Engineer: The target is a YslB family protein from Lapidilactobacillus, or possibly one domain of it: MNWQSIQELLKQRPEDFQGYLDRDILLPLLLGEDTADLSYWLGKSLARRLPLAEWDDLVSFFARADWGELSLISQKKSVTELRLQGPTVAKRLAFPATASFSLETGFVAQTREQQLGFLTEASFTVDARHQRVSLRIQTDLKDPVAQPRPEFIQLTTPVADSAPTE

The starting minibinder is: LLEAVLELYEEVKSLLENSPDAGSSFVKKIIFIADEFSDALIRMDRRLRRRAADGDDDDDRSEREEEEFVRFAMAFMRFLERIAAAA

Backbone model:
């Protein structure tokens, strides 16, 4: 934790401080020097308690949680690549020495594991120049998870069976 | 390593549960987080055992998973030590 840099952020970019406080100051105060490593597993824990049904729910959750704008870049059988960007991401990356996206990455990994039924892990890479984060999700199609599928949550309302419009 | 970390986890959990603040929302949340890390460590160990039983079809993968297990176990131990020092 670099308190001198945090003090400068508070003084010079006060409008960015709110978005920085909970993820880049308070969480490390609780978890210590291993915050990034531990946050990945906390993200998985959160996903087990908020089991999102499908891709659109994941995008909606990121918007509602103010984690950023999540988009699909490519989807292959065992590897999915995502991009995370938007104003919240840009603000956190404006102070790039400390920003970590391990929590979001763990959440995505566990969410996809529950949806697909196979062991899934993920990693992230920061592109500070373009103010975005790349997520790489890798599913092991040879390693099915033993747990039954959870009672999924839908954040987007399906309209395919809606009453006829007249 | 698993046994040592889980013994420390049980000691720290007992310390928190017997503290004057055991009923507080904050202490309950810390115990919940420790419980989640304990569960994660056990799941990683089970996966390592299963892959060892299947042989070493992918030595690099097995080495990475063992390294991840050790790294997380050490991180969890340091977290538990921070909690114990604050109690």
């Amino acid at each position: 934790m670099n308190w001198q840099s945090i003090q400068e952020l508070l003084k010079q970019r006060p409008e960015d401080f709110q978005g920085y406080l909970d993820r880049d100051i308070l969480l490390p105060l609780l978890l210590g020097e291993d915050t990034a490593d531990l946050s990945y597993w906390l993200g998985k824990s959160l996903a087990r308690r908020l089991p999102l049904a499908e891709w659109d729910d994941l995008v909606s959750f990121f918007a509602r949680a103010d984690w950023g704008e999540l988009s699909l870049i490519s989807q292959k059988k065992s590897v999915t690549e995502l991009r995370l960007q938007g104003p919240t991401v840009a603000k956190r990356l404006a102070f790039p020495a400390t920003a970590s996206f391990s929590l979001e990455t763990g959440f995505v990994a566990q969410t996809r594991e529950q949806q697909l039924g196979f062991l899934t892990e993920a990693s992230f890479t920061v592109d500070a120049r373009h103010q975005r984060v790349s997520l790489r999700i890798q599913t092991d199609l040879k390693d099915p998870v033993a747990q039954p599928r959870p009672e999924f949550i839908q954040l987007t309302t399906p309209v395919a069976d809606s009453a006829p419009t007249e | 390593l698993l046994e040592a970390v889980l013994e420390l986890y049980e000691e720290v959990k007992s310390l928190l549960e017997n503290s004057p603040d055991a009923g507080s929302s904050f202490v309950k949340k810390i115990i919940f987080i420790a419980d989640e890390f304990s569960d994660a460590l056990i799941r990683m160990d089970r996966r390592l055992r299963r892959r060892a039983a299947d042989g070493d079809d992918d030595d690099d993968r097995s080495e990475r998973e063992e390294e991840e297990f050790v790294r997380f176990a050490m991180a969890f131990m340091r977290f538990l030590e921070r909690i114990a020092a604050a109690a």

Analyst: Every structure and effect on binding here is a computed estimate, presumably reasonable but not measured.

Engineer: The first trial is A75L, in the binder's third helix. How does it fare?

Analyst: It underperforms the starting design in silico. Ala75 sits against the target's Asp34 and Leu38. Leucine keeps Asp34 but meets Asp37 in place of Leu38, and the binder also loses Phe72's contact with Leu38 and Arg47's salt bridge to the target's Glu121. The larger side chain may wedge the surfaces apart.

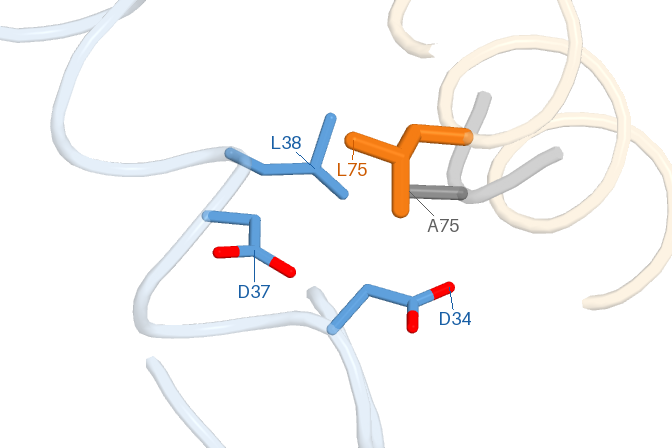
A75L beside the target's Asp34, Asp37 and Leu38, with the old side chain gray, the new one orange and target residues blue. The close-ups each come from a single predicted structure, whose polar contacts are dashed; the text goes by what most predictions agree on, which may be fewer bonds.

Engineer: What about R61Y with F79M, in the same helix?

Analyst: The pair underperforms badly in silico. In the parent, the best design so far, Arg61 pairs with the target's Asp140, and Phe79 rests on its Leu31 and Leu38. The mutant has no reliable predicted placement, so I can't trace new contacts or divide the blame.

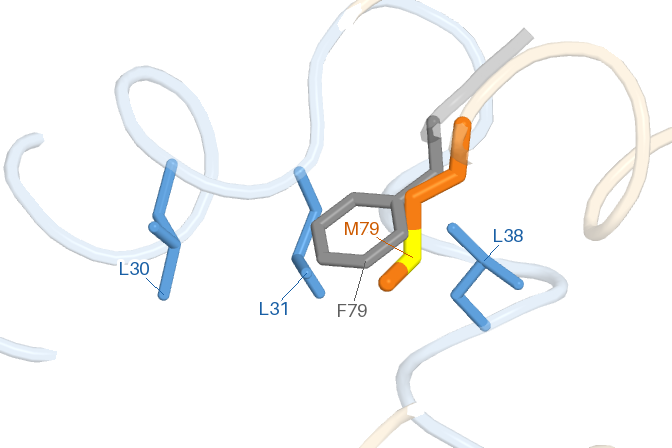
F79M with the target's Leu30, Leu31 and Leu38.

Engineer: And F32Q, in the second helix?

Analyst: In silico, it underperforms the parent. Phe32 lies against the target's Arg49, whereas glutamine finds no lasting partner. An aromatic face probably suits arginine's flat, charged group better than a flexible amide does.

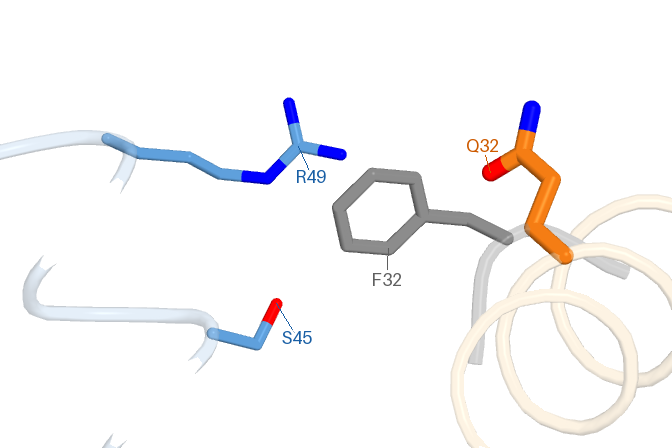
F32Q near the target's Ser45 and Arg49.

Engineer: What does I33M do next door?

Analyst: It roughly ties in silico, so the parent stays. Ile33 has no consistent target contact, while the longer methionine reaches the target's Leu30 and Leu42. That added contact brings no evident benefit.

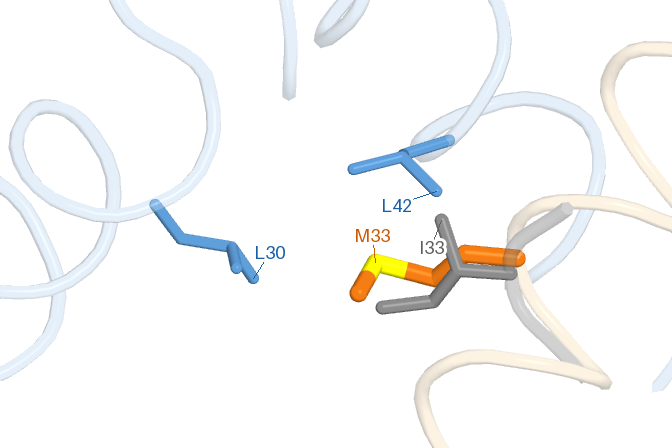
I33M with the target's Leu30 and Leu42.

Engineer: Next come F26A in the second helix and R71N in the third.

Analyst: Together they underperform in silico. Binder position 26 has no stable target contact with either side chain. Arg71 leans on the target's Asp37, a contact the shorter, neutral asparagine loses. That may be the cost, though removing phenylalanine could also affect the binder's own fold.

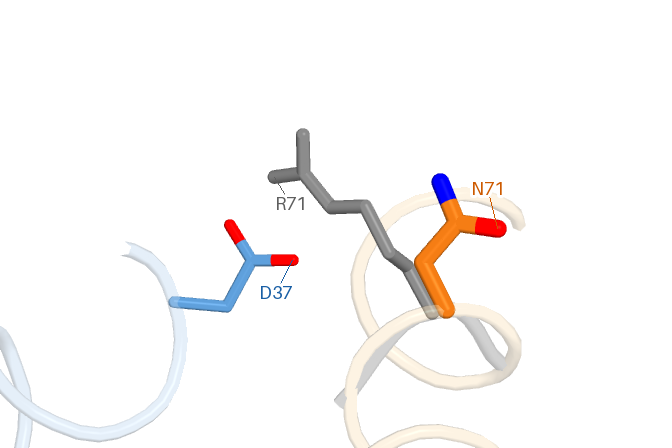
R71N near the target's Asp37.

Engineer: How does R43Y do, in the second helix?

Analyst: It outperforms the parent in silico and is carried forward. Arg43 sits near the target's Arg48, positive beside positive, while tyrosine packs against the target's Trp41. The binder's Phe79 also picks up Leu30, although its Arg47 leaves Leu119 and its Arg51 leaves Asp140. Reduced repulsion and aromatic packing could both contribute.

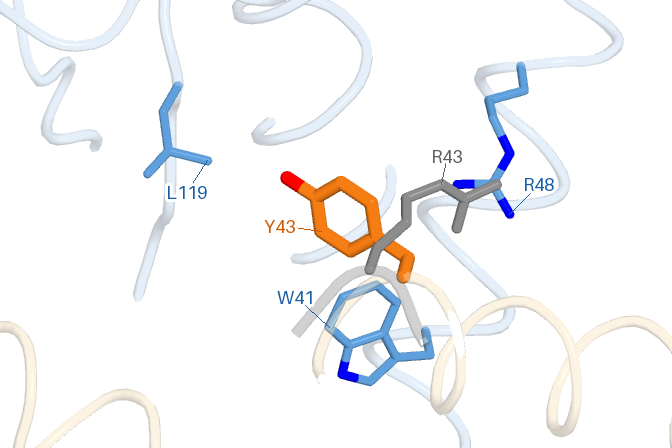
R43Y among the target's Trp41, Arg48 and Leu119.

Engineer: Then M44L, one position along?

Analyst: This mutation outperforms in silico, and the new parent carries both Tyr43 and Leu44. Methionine and leucine each touch the target's Trp41, so the contacts don't explain the gain. Perhaps the less flexible leucine settles against the ring more readily.

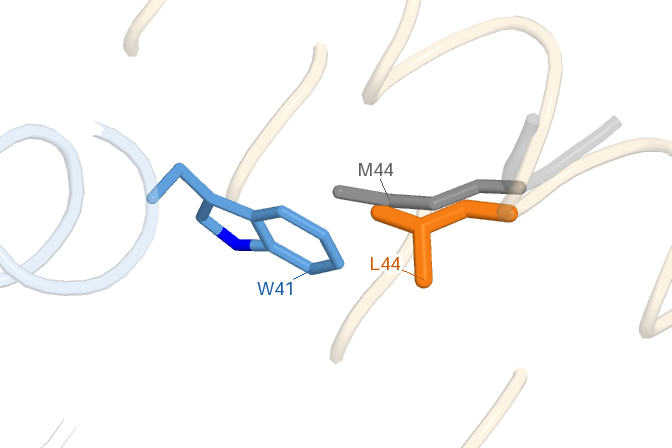
M44L beside the target's Trp41.

Engineer: What happens with R47D in the second helix and S62Y in the third?

Analyst: In silico, they underperform by a wide margin. Arg47 forms a salt bridge with the target's Glu121, which aspartate cannot replace, and neither Ser62 nor Tyr62 holds a target contact. The binder's Tyr43 also leaves Trp41 and its Arg71 loses a salt bridge to Asp37, while its Arg61 gains one to Asp143. Reversing a charge near an acidic patch is a plausible cause, but Tyr62 may share the blame.

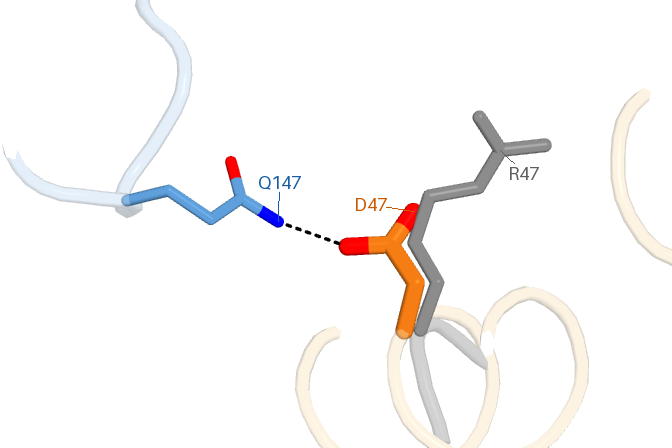
R47D near the target's Gln147, with the old binder laid onto the new pose.

Engineer: What if the second helix takes F37Y?

Analyst: The design underperforms in silico. Phe37 nestles among the target's Leu31, Leu38, Trp41 and Leu42. Tyrosine keeps Leu38 and Trp41 and hydrogen-bonds to Leu38's backbone, but gives up Leu31 and Leu42. The binder's Phe72 loses Leu38 too. The new bond apparently doesn't repay the disturbed hydrophobic packing.

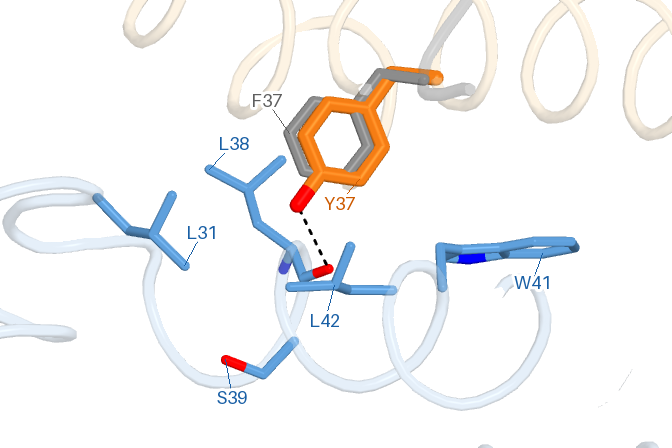
F37Y among the target's Leu31, Leu38, Trp41 and Leu42.

Engineer: And R82N, toward the end of the third helix?

Analyst: That underperforms the parent in silico. Arg82 donates a hydrogen bond to the backbone of the target's Leu29 and lies against Gly32. Asparagine keeps neither contact. It can donate hydrogen bonds too, but is probably too short to reach.

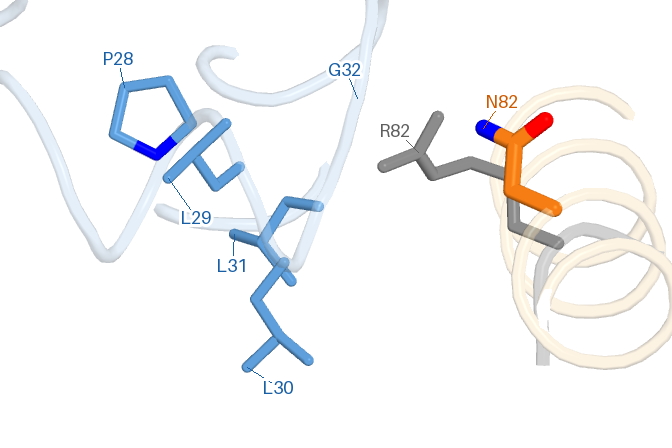
R82N near the target's stretch from Pro28 to Gly32.

Engineer: How about R51M, in the second helix, with A75L?

Analyst: This combination underperforms heavily in silico. Methionine loses Arg51's salt bridge to the target's Asp143, and Leu75 again trades the target's Leu38 for Asp37. The binder's Ala40 and Tyr43 come off Trp41 and its Ile33 comes off Leu42, with new contacts elsewhere, such as its Glu68 on Trp41. The drop exceeds that of A75L alone, which hints that the salt bridge matters, though the parent has changed since then.

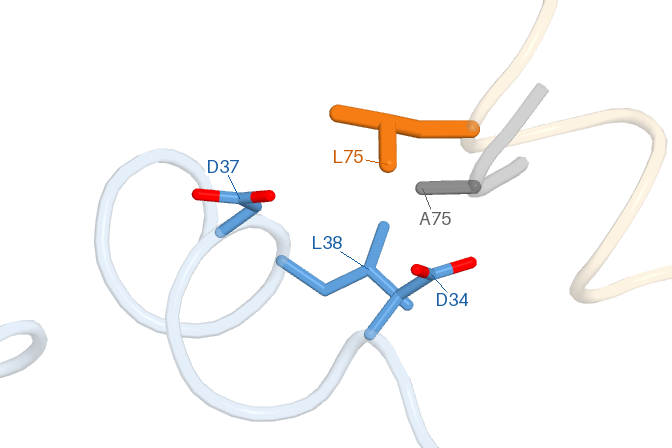
A75L with the target's Asp34, Asp37 and Leu38.

Engineer: What does F37K give?

Analyst: A design that underperforms drastically in silico. Phe37's packing with the target's Leu31, Leu38, Trp41 and Leu42 gives way to a complex too uncertain to interpret. Burying a charge among those hydrophobic side chains would be expected to weaken binding.

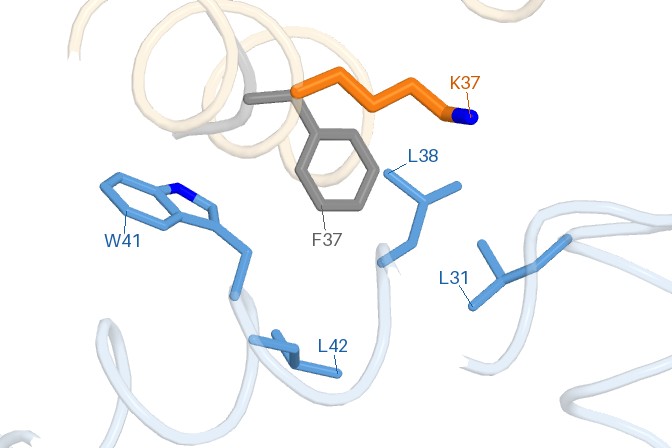
F37K with the target's Leu31, Leu38, Trp41 and Leu42.

Engineer: Now take A40T with Y43R, which restores the original arginine.

Analyst: The pair outperforms in silico and becomes the parent. Thr40 touches the target's Trp41, as alanine does. Arg43 gives up tyrosine's contact with Trp41 and packs against the target's Arg48 despite their like charges. The binder's Glu68 gains Trp41, while its Arg71 loses Asp37 and its Phe79 loses Leu38. Threonine may fit the ring more snugly, but neither mutation is tested alone in this parent. Tyr43's earlier advantage may depend on its neighbors.

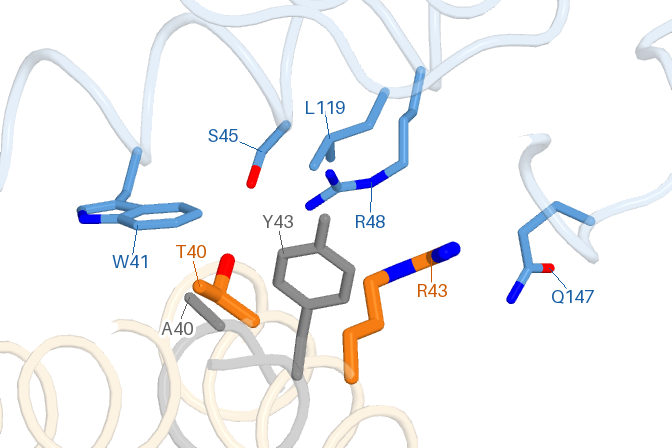
A40T and Y43R near the target's Trp41, Ser45 and Arg48.

Engineer: What about K29M and I33L, both in the second helix?

Analyst: They come out about level in silico and aren't kept. Lys29 has no regular partner, and methionine only grazes the target's Leu30. Leu33 packs against the target's Leu30 and Leu42, where isoleucine just brushes Leu30, but the binder's Glu36 loses its packing with Ser45. As with I33M, more hydrophobic contact here yields no clear gain.

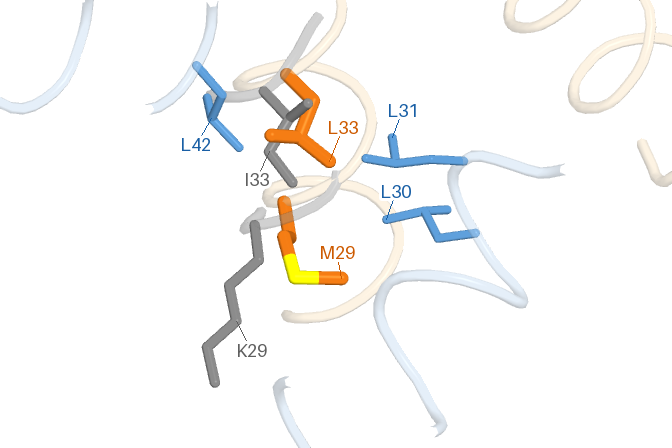
K29M and I33L near the target's Leu30, Leu31 and Leu42.

Engineer: And F37W?

Analyst: Tryptophan underperforms phenylalanine in silico. In this parent, Phe37 touches the target's Leu31, Leu38 and Leu42. The larger ring swaps Leu31 for Trp41, and the binder's Ile30 and Phe79 both lose the target's Leu30. New salt bridges, from the binder's Glu36 to Arg48 and its Arg51 to Asp140, don't compensate. Considering tyrosine and lysine too, the site seems to prefer a wholly nonpolar ring of phenylalanine's size.

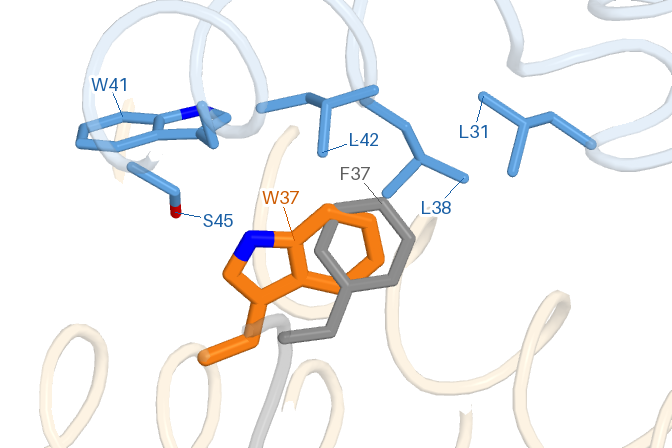
F37W among the target's Leu31, Leu38, Trp41 and Leu42.

Engineer: How do R61H and A84R do, in the third helix?

Analyst: In silico they roughly match the parent, which stays. Arg61's salt bridge with the target's Asp143 becomes simple packing with histidine, and neither Ala84 nor Arg84 engages the target. That bridge looks dispensable, unless the two mutations offset each other.

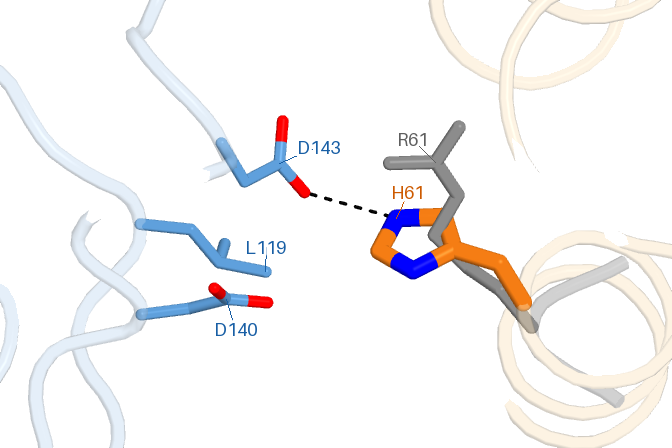
R61H near the target's Leu119, Asp140 and Asp143.

Engineer: Which design is best overall?

Analyst: The one carrying A40T and M44L, with position 43 back to arginine. It far outperforms the start in silico, and its interface is predicted with confidence: LLEAVLELYEEVKSLLENSPDAGSSFVKKIIFIADEFSDTLIRLDRRLRRRAADGDDDDDRSEREEEEFVRFAMAFMRFLERIAAAA

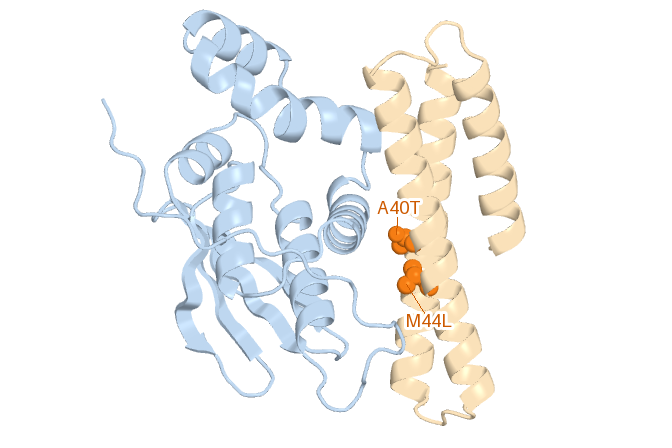
The final complex, with the target pale blue, the binder pale orange and side chains that differ from the start as orange spheres.

Engineer: So what does this target want from a binder?

Analyst: The predictions favor a closely fitted hydrophobic center. The binder's Phe37, Phe72 and Phe79 together cover the target's Leu30, Leu31, Leu38, Trp41 and Leu42, with a small Ala75 beside Leu38. Against the target's Trp41 they favor Leu44, and Thr40 when accompanied by Arg43.

Around that center, they favor aromatic Phe32 on the target's Arg49 and a long hydrogen-bond donor, Arg82, reaching the backbone of its Leu29. Complementary charges line the edges: the binder's Glu36 meets Arg49, its Arg78 meets Asp34, and its Arg51 meets Asp143, though none of these is tested alone.

They disfavor a hydroxyl, charge or larger ring at binder position 37, leucine's bulk at 75, and amides replacing Phe32 or Arg82. Giving up the positive charge at 47 or 51 looks risky, on evidence from paired mutations only, and extra hydrophobic contact at 29 or 33 offers no predicted gain.